Scientist: What surface does this 86-residue minibinder cover on its target, large ribosomal subunit protein uL29?

Colleague: A mostly helical face with a hydrophobic middle, charged flanks and a loop at one end. Everything we say about structure and binding comes from computation, not measurement.

Scientist: The target sequence is MNINDIRGLSDTEIKKKLEDAHKELFELRLKLSTRQLVNHRELPRVKNDIARILTVMRERELQIR

The starting binder is NKIIEILEEFLRENPDAAKIFEENANRLIEVMEENPEIAKKFLEKFSGEEALFQFLKIIIETIIDVYDEETAEIFRDLLRRLEEAQ

Co-folded model of the target and the binder:
Amino acid sequence: MNINDIRGLSDTEIKKKLEDAHKELFELRLKLSTRQLVNHRELPRVKNDIARILTVMRERELQIR
Amino acid sequence: NKIIEILEEFLRENPDAAKIFEENANRLIEVMEENPEIAKKFLEKFSGEEALFQFLKIIIETIIDVYDEETAEIFRDLLRRLEEAQ
């Protein structure tokens, strides 16, 4: 998901996306700790999604009074 | 338990970091409750102090991945201390 797609989300949707992404990251890390099969591209993808979501949320905080 | 002592000292000395840690610990617990098959495999593989260490490692590594550099550095130091103690 690119940052422009994230910028199109409502405040409610972006918070939901962040919650889901955080849970997905924990799920992936749990699977890695037990050596379960994980697509090696999933961890970097989820980390990037979280970073982009946080960036947009901080942009909105700076614009909201 | 040395791991618990290190964690408790860290949380006491770093109140803002303690809030971040607690939020992420609660989120990991929620993920395990929502995904019992994954939680079961974790508990089958790890026991006792090793399970505690691996649980803390997952929380700390996730914080390092997604929080700012100042926060990440604090948690890298904690992880190093815990790794030395196990």

Our best design so far serves as the parent sequence. Edits are always in the binder, and the residues they touch are the target's. In the fourth helix, Asp65 forms salt bridges with Arg29 and Lys47, and Val66 touches Ile50. Would the Asp65Met, Val66Arg mutant be predicted to bind less well than the parent sequence?

Colleague: Yes, far less well, and no reliable bound arrangement emerges. Removing an acid and adding a positive charge near the target's Arg29 and Lys47 probably makes a poor electrostatic match.

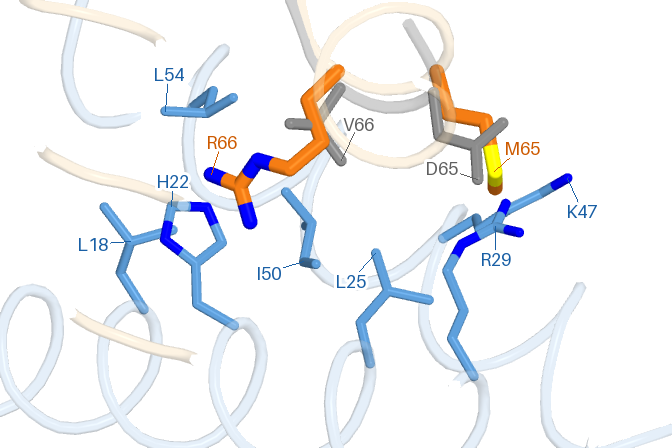
Asp65Met and Val66Arg overlaid on the parent's pose near the target's Arg29, Lys47 and Ile50, with old side chains gray, new ones orange and target residues blue. The close-ups each come from a single predicted structure, whose polar contacts are dashed; only those that persist from model to model count as bonds in the text.

Scientist: Phe46, in a loop, touches Ser33. Thr62 lies against Leu25 and Phe26 and hydrogen-bonds to Arg29. True or false: Phe46Tyr with Thr62Val strengthens predicted binding.

Colleague: True, predicted binding improves, and both edits enter the parent sequence. Tyr46 hydrogen-bonds to the Ser33 backbone. Val62 gives up its hydrogen bond but nestles against Leu25, Phe26 and Arg29. Valine is threonine's size without the hydroxyl, which plausibly suits that greasy spot, though either edit could explain the gain.

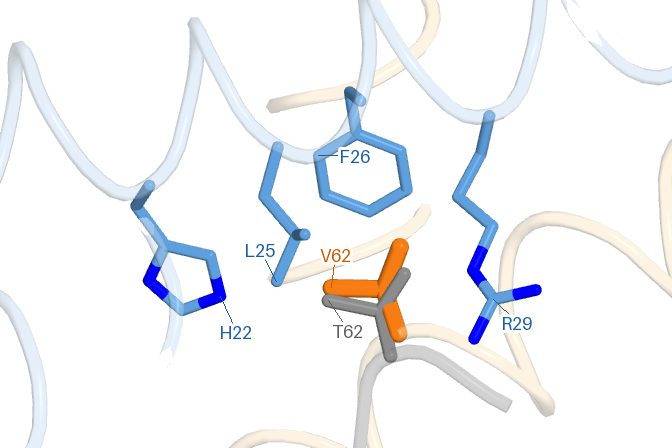
Thr62Val beside the target's Leu25, Phe26 and Arg29.

Scientist: Glu8, in the first helix, has no lasting target contact, while Lys41, in the third, touches Gln36. Do Glu8Leu and Lys41Asn tend to improve or spoil modelled binding?

Colleague: They tend to improve it, and both are carried forward. Asn41 adds a hydrogen bond to Gln36, perhaps because the two amides pair well. Leu8 stays off the interface, so contacts can't explain any share it has.

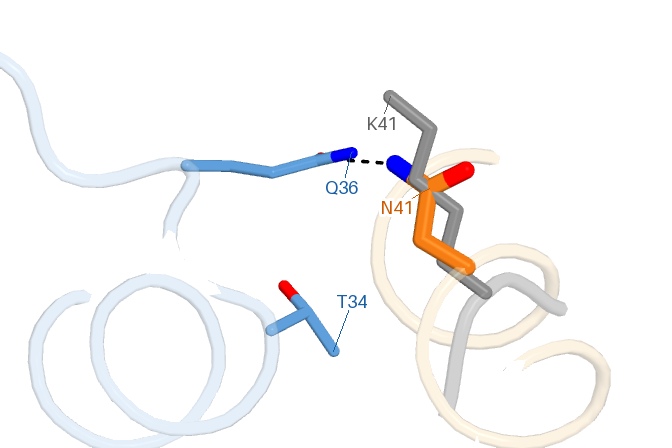
Lys41Asn beside the target's Thr34 and Gln36.

Scientist: Ile38 touches Glu27, Leu30 and Lys31, and Ile58 touches Phe26, Arg29 and Leu30. Would Ile38Ser with Ile58Phe be expected to bind less well than the parent sequence?

Colleague: Yes, much less well, so we keep the parent. Ser38 hydrogen-bonds to Gln36 but retains only Leu30 of its old partners. Phe58 keeps the same neighbors, yet the binder's Leu28 loses Leu30. Serine may leave a gap while the ring crowds the center.

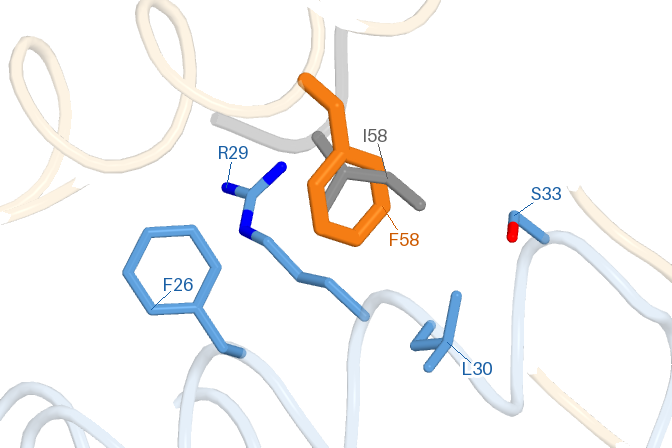
Ile58Phe among the target's Phe26, Arg29, Leu30 and Ser33.

Scientist: Asn41 hydrogen-bonds to Gln36. Lys45 hydrogen-bonds to the Ser33 backbone, touches Thr34 and sits near the like-charged Arg35. True or false: Asn41Arg with Lys45Met strengthens predicted binding.

Colleague: False; it is essentially unchanged, and neither edit is adopted. Arg41 still hydrogen-bonds to Gln36 and also reaches Thr34. Met45 stays against Thr34, shedding both the hydrogen bond and the repulsion, which may cancel out.

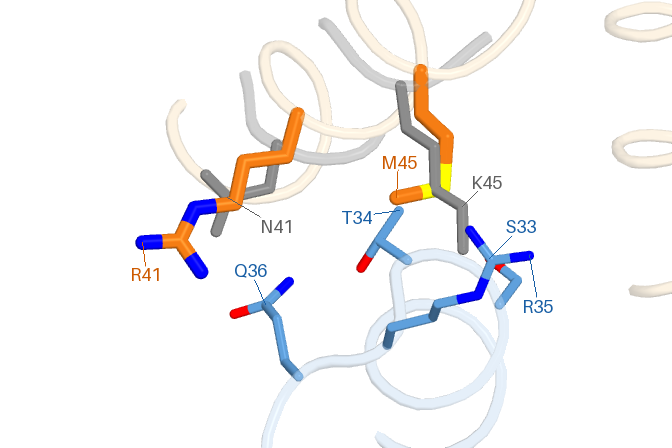
Asn41Arg and Lys45Met along the target's Ser33, Thr34, Arg35 and Gln36.

Scientist: Asn24, in the second helix, hydrogen-bonds to His22 and rests on Phe26. Tyr67, in a loop, only grazes His22. Do Asn24Ser and Tyr67Glu help or harm predicted binding?

Colleague: They harm it. Ser24 loses the hydrogen bond and hardly reaches Phe26, while Glu67 finds no stable partner. Serine may be too short here, though the glutamate could contribute.

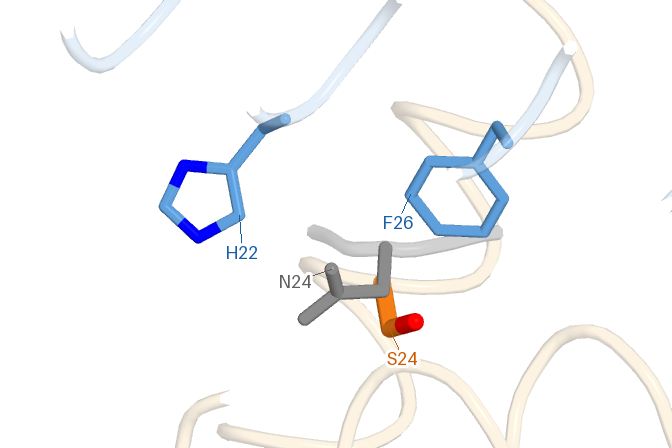
Asn24Ser beside the target's His22 and Phe26.

Scientist: Near Asn24 and its partners His22 and Phe26, Leu28 covers Phe26 and Leu30. Would the Asn24Tyr, Leu28Tyr mutant bind less well in the model?

Colleague: Yes, by a large margin. Both tyrosines keep their predecessors' partners, including the hydrogen bond to His22, but the binder's Ile58 loses Arg29 and its Val66 loses His22. The added bulk may shift the fourth helix against the target.

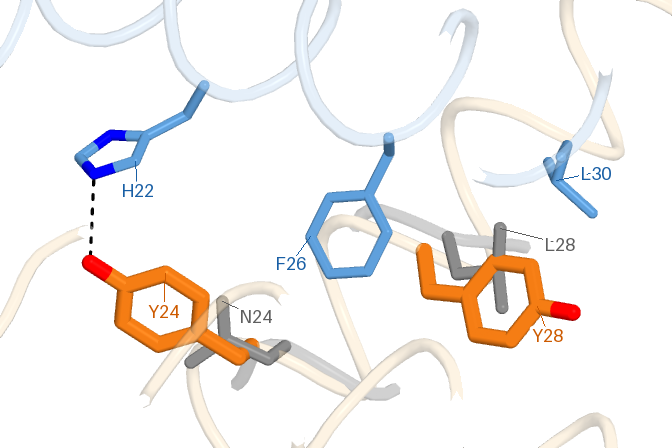
Asn24Tyr and Leu28Tyr by the target's His22, Phe26 and Leu30.

Scientist: Arg27 forms a salt bridge with Glu19, hydrogen-bonds to His22 and lies along Lys23 and Phe26. Lys45 engages Ser33 and Thr34. True or false: Arg27Asn with Lys45Gln strengthens computed binding.

Colleague: False; computed binding gets weaker. Asn27 touches only Phe26, and Gln45 only Thr34. The Met45 mutant also lost the Ser33 hydrogen bond with no net cost, so I suspect the loss of arginine's reach and charge matters more.

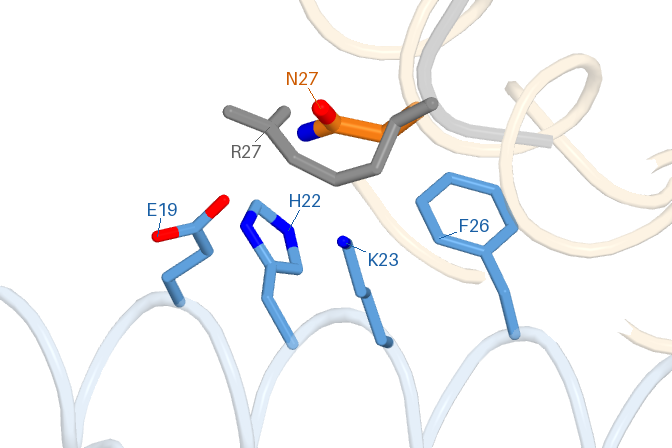
Arg27Asn facing the target's Glu19, His22, Lys23 and Phe26.

Scientist: Glu61 forms a salt bridge with Arg29, and Asn24 holds His22 and Phe26. Do Asn24Trp and Glu61Tyr tend to improve or spoil predicted binding?

Colleague: They spoil it badly. Trp24 touches both partners without the hydrogen bond, and Tyr61 touches Arg29 without the salt bridge. The binder's Arg27 also loses close contact with Glu19 and His22. The rings seem a poor trade for polar pairings, and tryptophan may push the arginine aside.

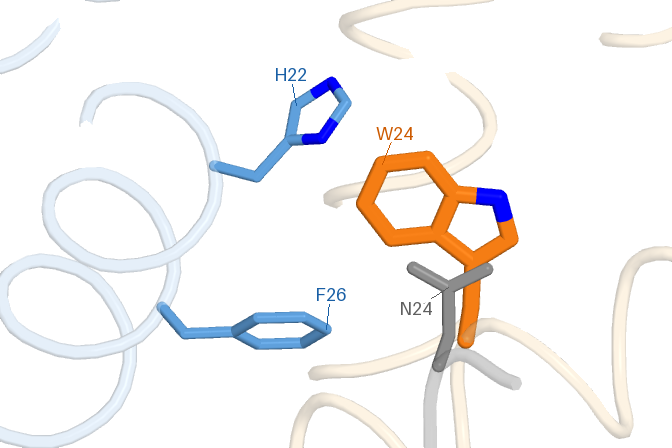
Asn24Trp against the target's His22 and Phe26.

Scientist: Asn24 hydrogen-bonds to His22, as Asn41 does to Gln36. Would Asn24Asp with Asn41Arg be predicted to bind less well than the parent sequence?

Colleague: No, about as well, so the parent stays. Asp24 preserves the His22 hydrogen bond and the Phe26 contact, probably because it has nearly asparagine's shape. Arg41 touches Gln36 without a hydrogen bond this time, suggesting that bond is dispensable.

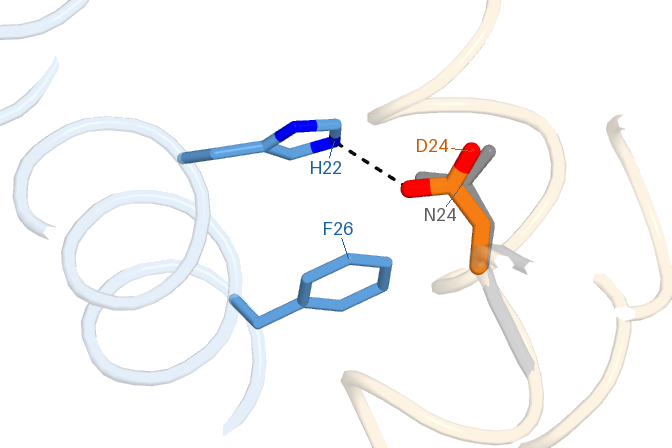
Asn24Asp next to the target's His22 and Phe26.

Scientist: Arg27 spans Glu19, His22, Lys23 and Phe26, and Val31 meets Lys23, Phe26 and Glu27. True or false: Arg27His with Val31Lys strengthens modelled binding.

Colleague: False; modelled binding is far weaker. His27 keeps only Phe26. Lys31 gains a salt bridge to the target's Glu27 but leaves Lys23 and Phe26, and the binder's Glu30 loses its salt bridge to Lys23. The new charge pair apparently can't make up for so much.

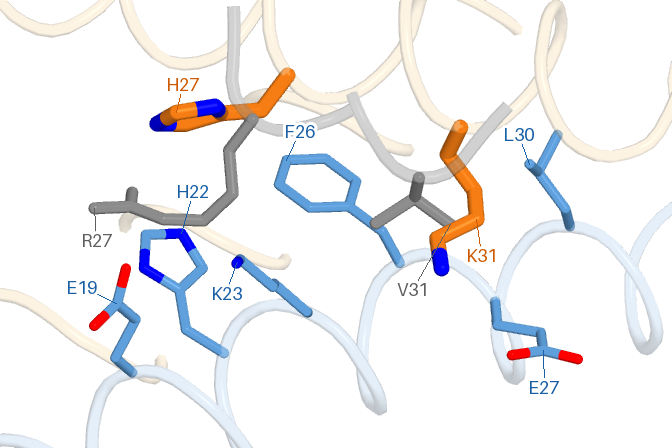
Arg27His and Val31Lys near the target's Glu19, Lys23, Phe26 and Glu27.

Scientist: Tyr46 hydrogen-bonds to the Ser33 backbone, and Ile58 sits against Phe26, Arg29 and Leu30. Are Tyr46Phe and Ile58Tyr expected to improve or spoil binding?

Colleague: To spoil it severely, leaving no trustworthy model of the complex. The starting binder docked with Phe46, so Tyr58 is the likelier cause. As with phenylalanine there, a ring may simply not fit.

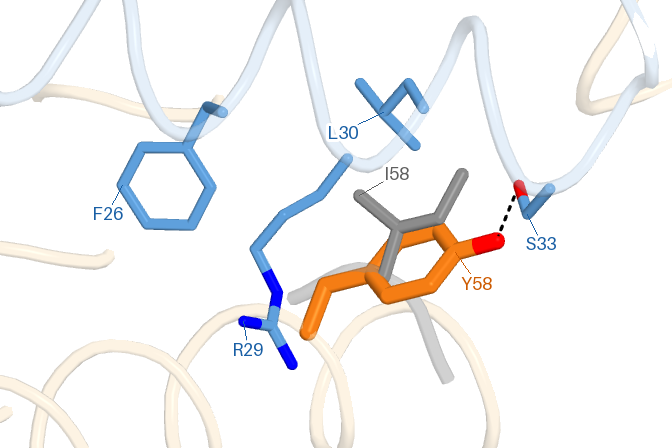
Ile58Tyr with the target's Phe26, Arg29, Leu30 and Ser33.

Scientist: Val62 contacts Leu25, Phe26 and Arg29, while Arg27 reaches from Phe26 to Glu19. Would the Arg27Ser, Val62Tyr mutant be predicted to bind less well?

Colleague: Yes, far less well. Ser27 retains only Phe26, like the other replacements there. Tyr62 keeps Leu25 and Phe26 but trades Arg29 for His22, and the binder's Asn24 comes off Phe26. Lost reach at one position and excess bulk at the other may both count.

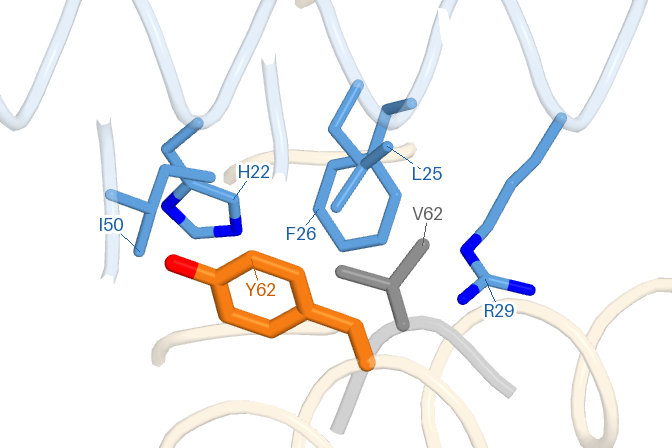
Val62Tyr near the target's His22, Leu25, Phe26 and Arg29.

Scientist: Asn24 and Leu28 share Phe26, and also touch His22 and Leu30 respectively. True or false: Asn24Glu with Leu28Tyr strengthens predicted binding.

Colleague: False; predicted binding drops sharply. Glu24 hydrogen-bonds to His22 but leaves Phe26. Tyr28 keeps leucine's partners, yet the binder's Ile58 again loses Arg29. That repetition suggests the tyrosine disturbs the fit, although it never appears without an edit at position 24.

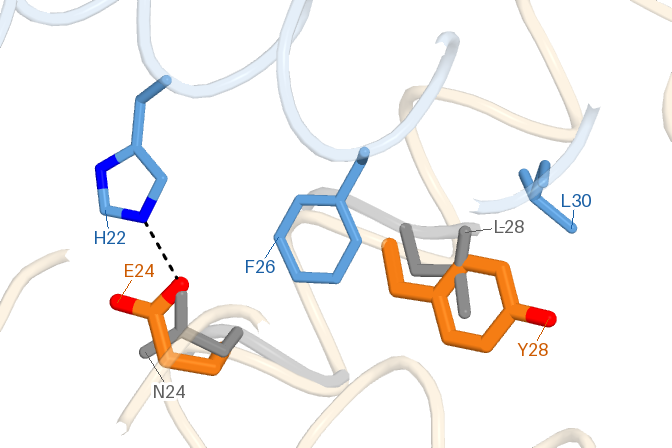
Asn24Glu and Leu28Tyr beside the target's His22, Phe26 and Leu30.

Scientist: Val62 touches Leu25, Phe26 and Arg29, and Asn24 touches His22 and Phe26. Do Asn24Arg and Val62Leu help or harm computed binding?

Colleague: They harm it greatly. Arg24 gains a salt bridge to Glu19 and still hydrogen-bonds to His22, but loses Phe26, as does the binder's Val31. Leu62 trades Arg29 for His22, just as tyrosine did. Longer side chains at these positions probably upset the close fit around Phe26.

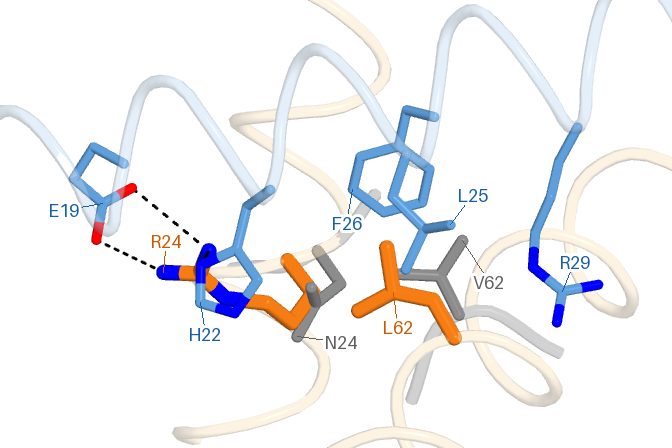
Asn24Arg and Val62Leu near the target's Glu19, His22, Leu25 and Phe26.

Scientist: Lys45 holds Ser33 and Thr34, and Ile58 meets Phe26, Arg29 and Leu30. Would Lys45Ser with Ile58Leu be expected to bind less well than the parent sequence?

Colleague: Yes, less well. Ser45 merely brushes Thr34, and Leu58 keeps Arg29 and Leu30 but loses Phe26. Leucine is as large as isoleucine, so the position of the branch may matter, though the shortened residue 45 could also be responsible.

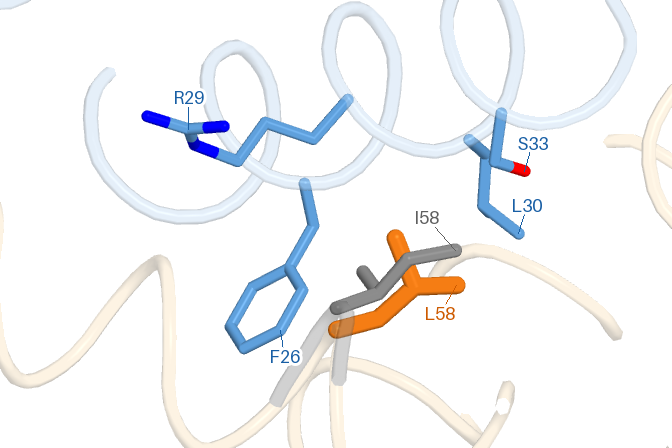
Ile58Leu near the target's Phe26, Arg29, Leu30 and Ser33.

Scientist: Which design is best overall?

Colleague: The one carrying Glu8Leu, Lys41Asn, Phe46Tyr and Thr62Val. It is predicted to bind far better than the starting binder, with a confidently modelled interface. Its sequence is NKIIEILLEFLRENPDAAKIFEENANRLIEVMEENPEIAKNFLEKYSGEEALFQFLKIIIEVIIDVYDEETAEIFRDLLRRLEEAQ

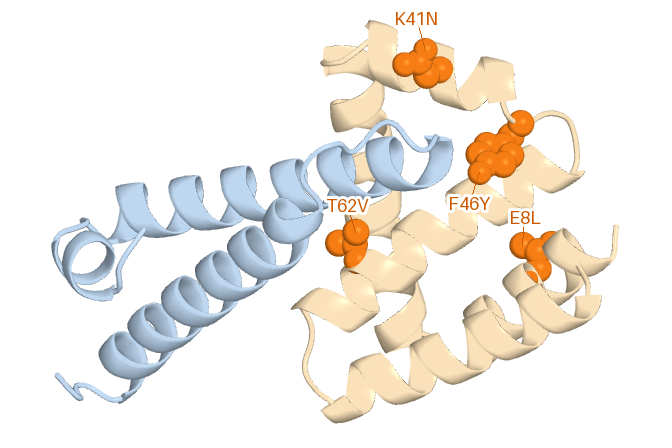
The whole final complex, with the target pale blue, the binder pale orange and side chains that differ from the start as orange spheres.

Scientist: So what does this target want from a binder?

Colleague: The edits came in pairs, so individual preferences are inferences. The predictions favor covering the target's Leu25, Phe26 and Leu30 with compact aliphatic side chains, namely the binder's Leu28, Val31, Ile38, Ile58 and Val62, with Phe42 also on Leu30.

Around that center they favor matched polar groups on the binder: Arg27 reaching Glu19 and His22, asparagine or aspartate at 24 for His22, Glu30 and Glu34 facing Lys23, Glu61 facing Arg29, and Asp65 between Arg29 and Lys47. Along the target's Ser33 to Gln36 they favor Tyr46, asparagine or arginine at 41, and a long side chain, lysine or methionine, at 45.

They argue against aromatic rings at binder positions 24, 28, 58 and 62, shortening Arg27, removing the fourth helix's acids, and buying a new salt bridge at the expense of contact with the target's Phe26.